# Nanobody substitutions against a Microbulbifer cysteine methyltransferase

Target, cysteine methyltransferase from Microbulbifer: MLTAICQVLARIPVGHVITYGDLAAMAGYPRAARRAGQALRQLPADTTLPWHRVINAQGRISVPEPAAGRQRERLEQEGVIAIGGRIDLARFRWQP

Starting nanobody, numbered sequentially along the chain: QVQLQESGGGLVQAGGSLRLSCAASGSNFIMLLTGWYRQAPGKQRELLASIARGGITDYADSVKDRFTISRDNAKNTVYLQINSLKPEDTAVYYCNSIIRSSSGEISEYWGQGTQVTVSS

This is the structural model for those sequences.
Amino acid sequence: MLTAICQVLARIPVGHVITYGDLAAMAGYPRAARRAGQALRQLPADTTLPWHRVINAQGRISVPEPAAGRQRERLEQEGVIAIGGRIDLARFRWQP
Amino acid sequence: QVQLQESGGGLVQAGGSLRLSCAASGSNFIMLLTGWYRQAPGKQRELLASIARGGITDYADSVKDRFTISRDNAKNTVYLQINSLKPEDTAVYYCNSIIRSSSGEISEYWGQGTQVTVSS
Repeated sequence: MLTAICQVLARIPVGHVITYGDLAAMAGYPRAARRAGQALRQLPADTTLPWHRVINAQGRISVPEPAAGRQRERLEQEGVIAIGGRIDLARFRWQP
Repeated sequence: QVQLQESGGGLVQAGGSLRLSCAASGSNFIMLLTGWYRQAPGKQRELLASIARGGITDYADSVKDRFTISRDNAKNTVYLQINSLKPEDTAVYYCNSIIRSSSGEISEYWGQGTQVTVSS
């Protein structure tokens, strides 16, 4: 699972996001969104993979602080902006 | 309070060019994401181009060969160069910006729009 997850992560374009459900399905594990999220926590702290481009189905950053703040800042540099804590998935969701 | 002012619209012959400007004014703010939209009568509003705080640009496929978005940070102004204009480009063009205020609040702002009319 982790290898397939990393392959999908590497493909997410700058300025776009996917949900944990999208990540799981694209990695070949449909209906495994929670497990995909758990796999992301196994990534090294210094990873260059774009884990910051994965958010929940409501368009929100769901990891605890301080990681939430780091994710928000990285997304903001790419033009992915949360208003009232919500990212507009209709606008920013990657549809390969 | 931030205000967006579009300018540069007008009447132009097919094949011509215009440069649209979107100037943001107000006290202490950061433009996080600024984009240009257009809406022709009876049509849905469409996103044409955007530029992020980090400088990354994105374009709709329909315009990427003819339109260029750019930014002048010193003037808090975002430009849309629109080349090789066609009658089908006739629309009201709107600037939109997501802006962080000095208090840290993030809000979305729209300009009033500028008319672009392309004659054949």

All structures and binding outcomes here are computational predictions, and none came from an assay.

## S to I at position 50

Set against the starting design, the first incumbent, this variant was predicted to bind less well. S50, in CDR2, had only grazed target R91, and with isoleucine the model could not place the binder reliably. A branched hydrocarbon may have fitted poorly beside that charged side chain.

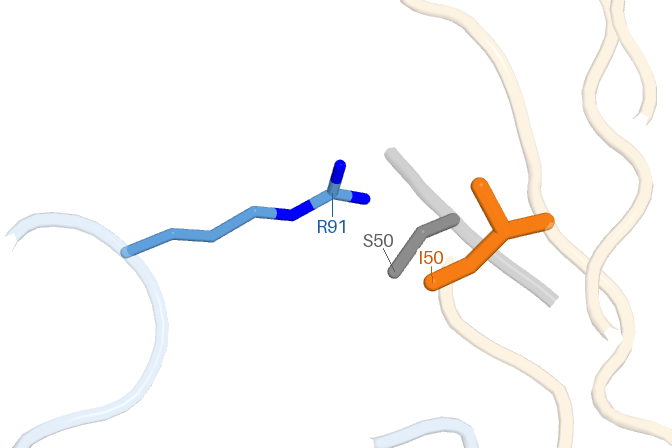
S to I at position 50 near target R91, with the old side chain gray, the new one orange and target residues blue. Dashes in these pictures mark polar contacts in a single prediction; the description keeps to bonds found in a majority of the models.

## R to Y at position 53

With this substitution, the predicted interaction was greatly weakened. R53, in CDR2, had formed salt bridges with target E73 and E76, whereas the variant had no dependable pose. Tyrosine lacks the positive charge that complemented those glutamates, a likely reason for the loss.

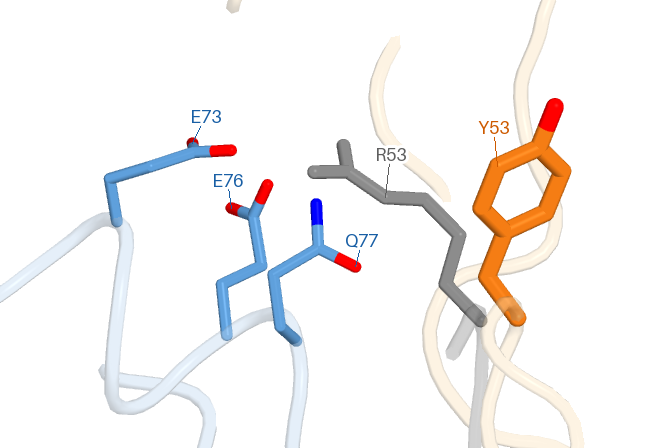
R to Y at position 53, laid onto the earlier pose, with target E73, E76 and Q77.

## I to T at position 98

Built from the incumbent, this design was predicted to be by far the weaker binder. I98, in CDR3, had rested against target I81 and I83, and threonine left the binding arrangement uncertain. A smaller, more polar side chain presumably covered those isoleucines poorly.

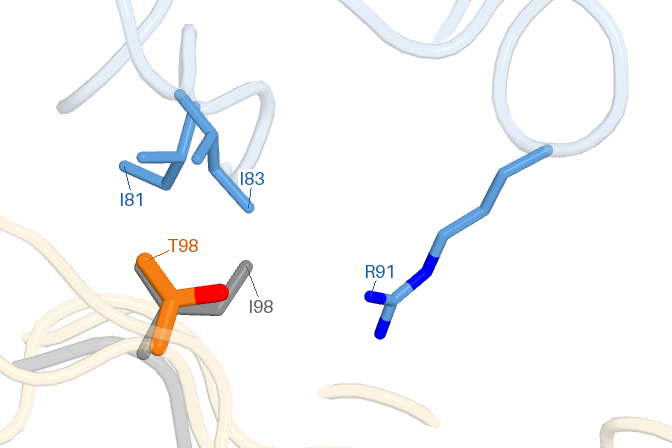
I to T at position 98, with target I81, I83 and R91.

## L to P at position 33

Proline here sharply weakened predicted binding. L33, in CDR1, had lain against target G79 and F92, but no convincing complex emerged for the variant. Proline has less reach and restricts the backbone, and either could have mattered.

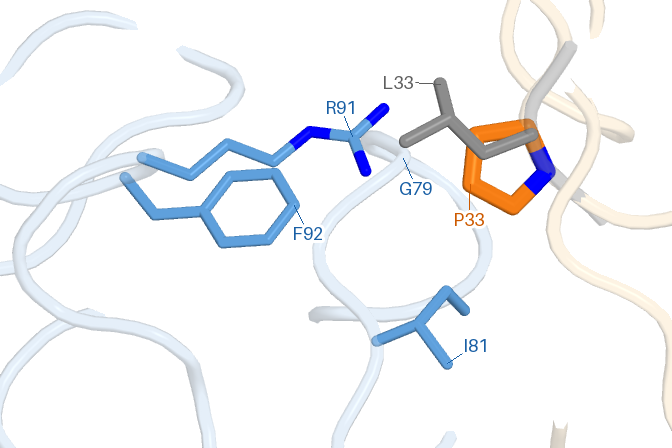
L to P at position 33, with target G79, I81, R91 and F92.

## I to Y at position 98

The computed consequence for complex formation was a large gain, and this design became the incumbent. Y98 kept isoleucine's contacts with target I81 and I83 and added a hydrogen bond to target R91. Tyrosine plausibly suited this spot because its ring could cover hydrophobic surface while its hydroxyl reached a polar neighbor.

Elsewhere, binder L33 traded target F92 for I81, and binder R53 and G54 made new contacts with target Q77. Binder Y37 lost its own hydrogen bond to R91, and binder I106 left I81.

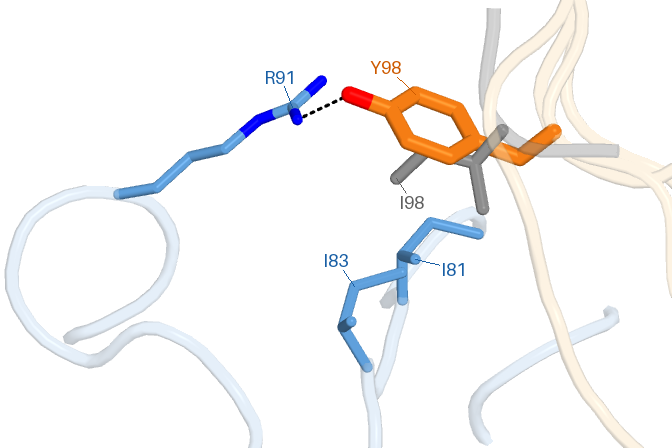
I to Y at position 98, with target I81, I83 and R91.

## A to K at position 52

The prediction was that lysine would weaken binding considerably. A52, in CDR2, had sat against target E78, and the variant found no reliable pose. Although lysine can pair with glutamate, its long chain probably lacked room where a methyl group had fitted.

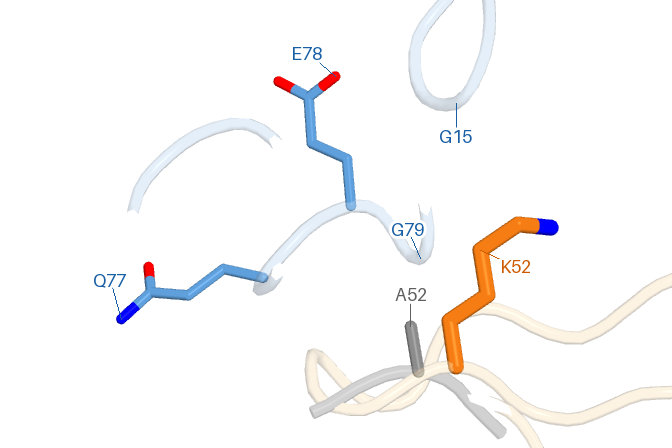
A to K at position 52, with target G15, Q77, E78 and G79.

## Y to L at position 98

Compared with the incumbent, this design had inferior predicted binding. Leucine still touched target I81 but gave up tyrosine's contact with I83 and its hydrogen bond to R91. Binder I106 shifted from target I83 to I81, and binder R53 lost target Q77. Hydrophobicity alone apparently could not replace tyrosine's shape and reach.

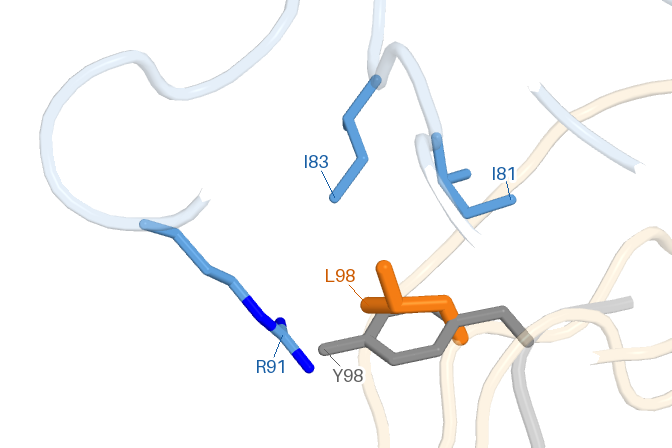
Y to L at position 98, with target I81, I83 and R91.

## L to W at position 32

In this variant, the modelled interaction was weakened. L32, in CDR1, had nestled against target E76 and I81. The binder now adopted another pose, with W32 against target L2, T3 and C6 and hydrogen-bonded to T3. The indole may have fitted the original site badly, and its new contacts evidently did not compensate.

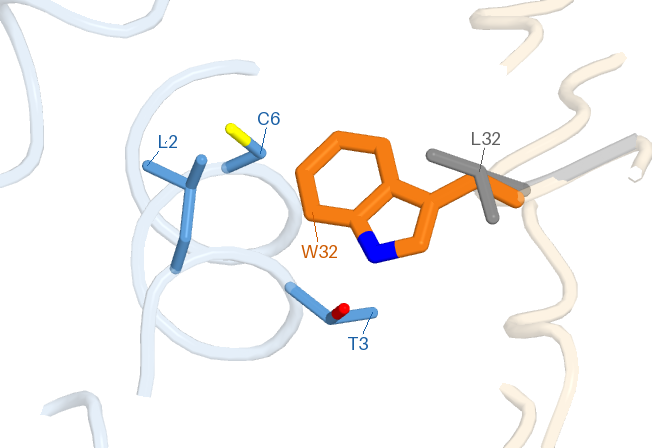
L to W at position 32, with the old binder laid onto the new pose, near target L2, T3 and C6.

## A to H at position 52

Made from the incumbent, this design came out as the weaker predicted binder. Histidine exchanged alanine's contact with target E78 for contacts with Q77 and G79 and a hydrogen bond to the backbone of E76. Binder L33 moved from target G79 to F92, and binder L47 and S50 engaged target R91, but binder L32 lost target E76 and binder R53 lost Q77.

As with lysine, extra bulk seems to have disturbed a close fit, despite the new hydrogen bonds.

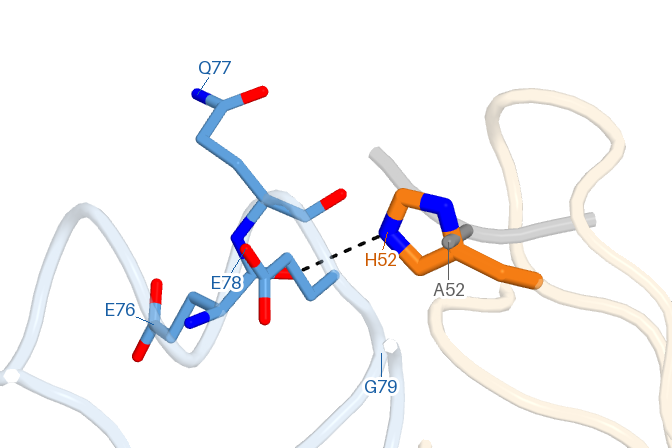
A to H at position 52, with target E76, Q77, E78 and G79.

## Y to W at position 98

Tryptophan greatly reduced predicted binding. It kept tyrosine's contact with target I83 but lost I81 and the hydrogen bond to R91, although binder I106 picked up I81. Being aromatic was therefore not enough, and the broader ring probably could not lie as tyrosine had.

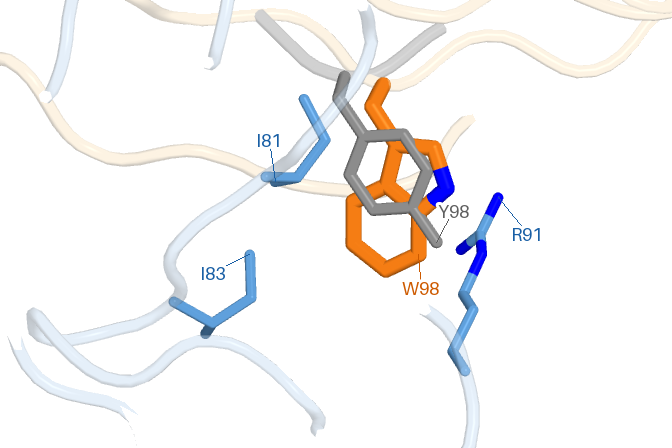
Y to W at position 98, with target I81, I83 and R91.

## L to F at position 33

For complex formation, the predicted result was a large loss. In the incumbent, L33 had contacted target G79 and I81, while phenylalanine yielded no trustworthy pose. Together with proline, this suggested that the site depended on leucine's particular size and flexibility.

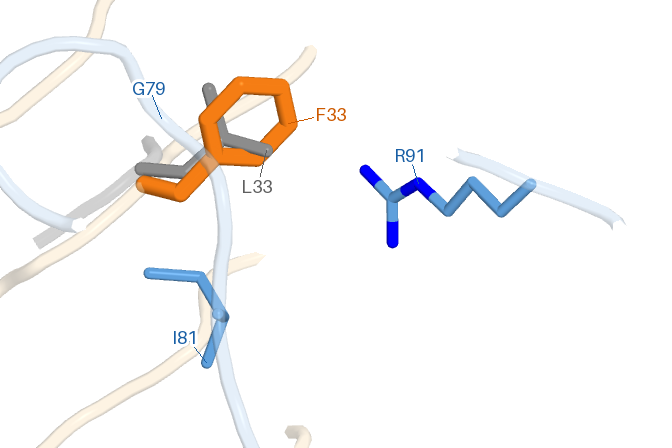
L to F at position 33, with target G79, I81 and R91.

## G to S at position 54

Serine was expected to strengthen binding, and this design became the incumbent. G54, in CDR2, had hydrogen-bonded to target Q77 through its backbone, and S54 instead bonded to the backbone of Q77. Binder L33 and Y98 gained target F92, and binder I106 gained I81. Meanwhile, binder A52 lost target E78, binder R53 lost Q77, and Y98 lost its hydrogen bond to R91.

The small polar side chain may have settled the loop in a position that allowed better hydrophobic packing nearby.

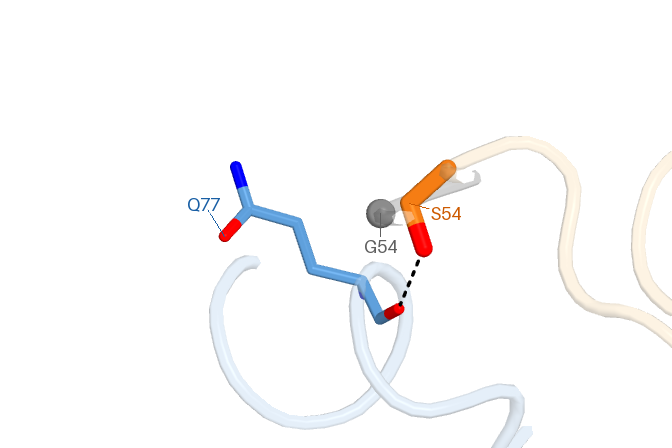
G to S at position 54, with target Q77.

## L to G at position 32

Against the incumbent, this variant's computed binding was far inferior. The leucine contacts with target E76 and I81 disappeared, and the binder took a different pose in which G32 merely brushed target P96. Removing the side chain probably removed an anchor, and it may also have loosened CDR1.

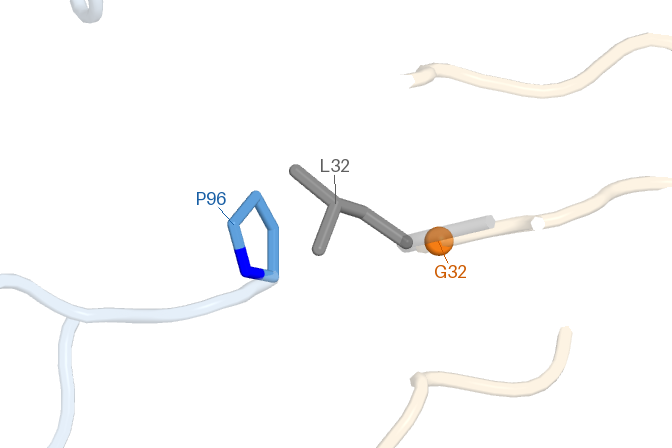
L to G at position 32, with the old binder laid onto the new pose, near target P96.

## Y to V at position 98

With valine, the predicted interaction was weakened. V98 still met target I81 and I83 but lacked tyrosine's contact with F92, and binder L33 lost I81. Since the incumbent no longer had the hydrogen bond from Y98 to target R91, this comparison suggested that the ring's reach mattered in its own right.

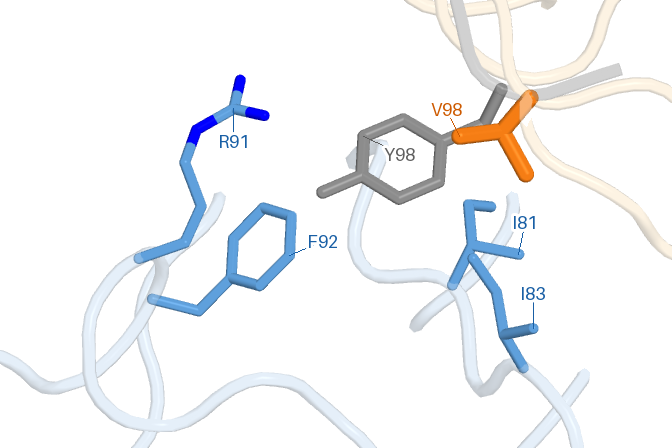
Y to V at position 98, with target I81, I83, R91 and F92.

## L to F at position 32

Derived from the incumbent, this design was much the weaker binder in the model. The pose changed, and F32 lay against target L2 and T3, where leucine had met E76 and I81. Both aromatic replacements and glycine had displaced the binder, pointing to a need for a medium-sized aliphatic side chain.

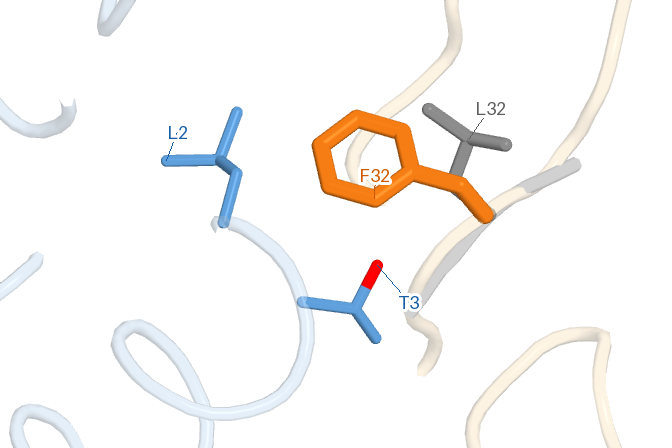
L to F at position 32, with the old binder laid onto the new pose, near target L2 and T3.

## M to E at position 31

Glutamate improved predicted binding, and the design became the incumbent. Neither methionine nor glutamate at this CDR1 position touched the target consistently, though framework residue L47 gained a contact with target R91. Any effect was presumably indirect, and the contacts did not explain how it arose.

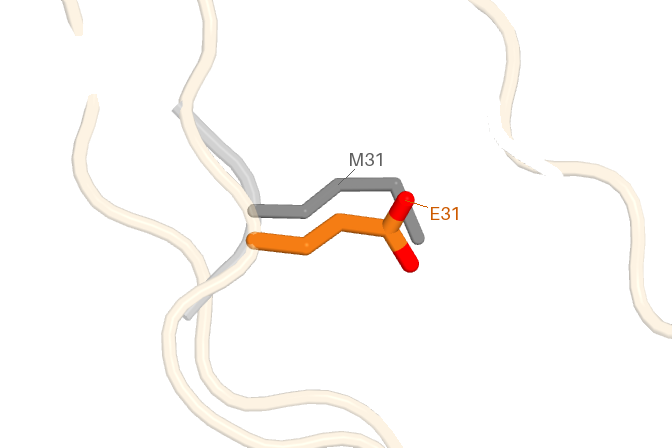
M to E at position 31, with no target residue close enough to be drawn.

## D to N at position 58

The modelled effect on complex formation was a gain, making this design the incumbent. D58, in CDR2, had only skimmed target H16, and N58 lightly touched V14, G15 and H16. A neutral amide may have been easier to accommodate beside this loop than a charge, but such faint contacts left the reason uncertain.

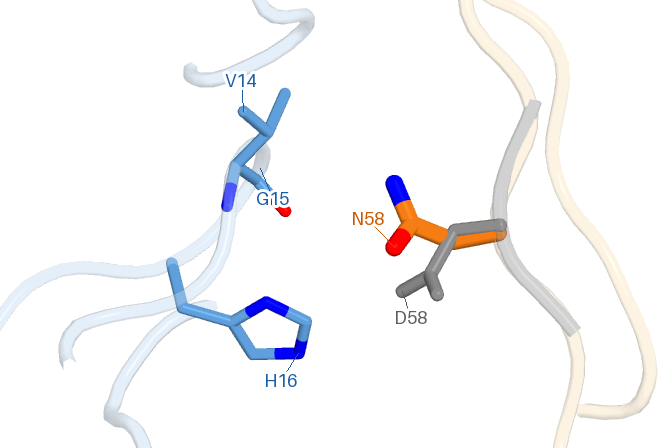
D to N at position 58, with target V14, G15 and H16.

## I to W at position 106

The forecast for tryptophan was much weaker binding, so the incumbent stayed. I106, in CDR3, had leaned on target I81, and the variant gave no well-defined complex. The indole may have crowded a patch already shared with binder L32, L33 and Y98.

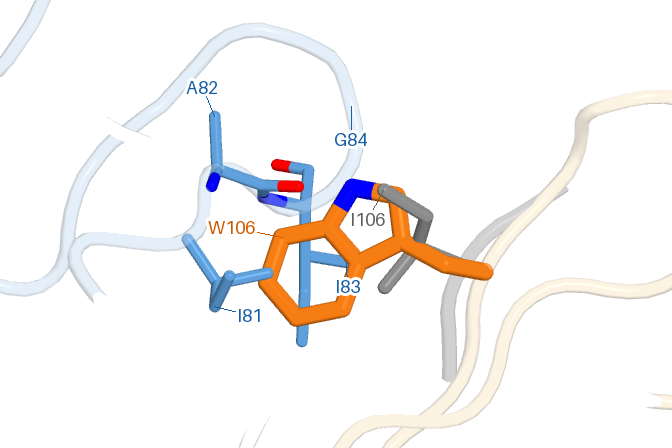
I to W at position 106, laid onto the earlier pose, with target I81, A82, I83 and G84.

## The final design

The best design carried four substitutions: I to Y at position 98, G to S at position 54, M to E at position 31 and D to N at position 58. It was predicted to bind far better than the start, with a confidently modelled interface.

Final sequence: QVQLQESGGGLVQAGGSLRLSCAASGSNFIELLTGWYRQAPGKQRELLASIARSGITNYADSVKDRFTISRDNAKNTVYLQINSLKPEDTAVYYCNSYIRSSSGEISEYWGQGTQVTVSS

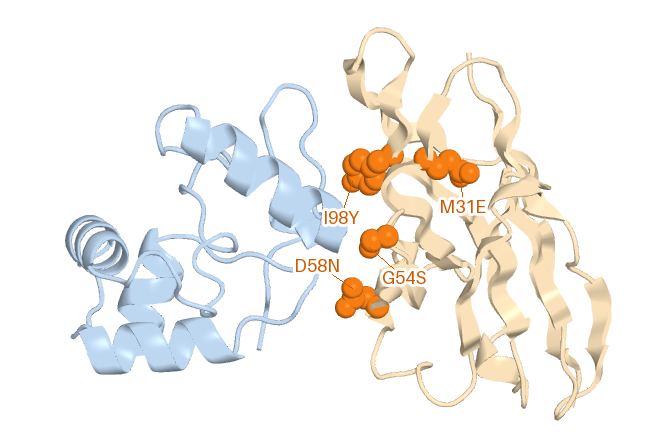
The whole final complex, with the target pale blue, the binder pale orange and side chains that differ from the start as orange spheres.

## What this target wants from a binder

The predictions favored closely fitted hydrophobic packing around target I81, I83 and F92, supplied by binder L32, L33, Y98 and I106. Leucine was preferred at positions 32 and 33, and isoleucine at 106. At position 98, tyrosine outperformed smaller aliphatic residues and the larger tryptophan.

Around that core, the predictions favored a small residue at binder position 52, serine at 50 and 54, and arginine at 53, although R53's early salt bridges were not among the final contacts. E31 and N58 helped for less obvious reasons. In the final model, binder R100 paired with target E76, binder I56 lay against target V14 and E78, and framework Y37 and L47 engaged target R91, but none of those binder positions was varied.

The changes to avoid, on these predictions, were aromatic rings at binder positions 32, 33, 53 and 106, bulk at 50 and 52, glycine at 32, proline at 33 and threonine at 98.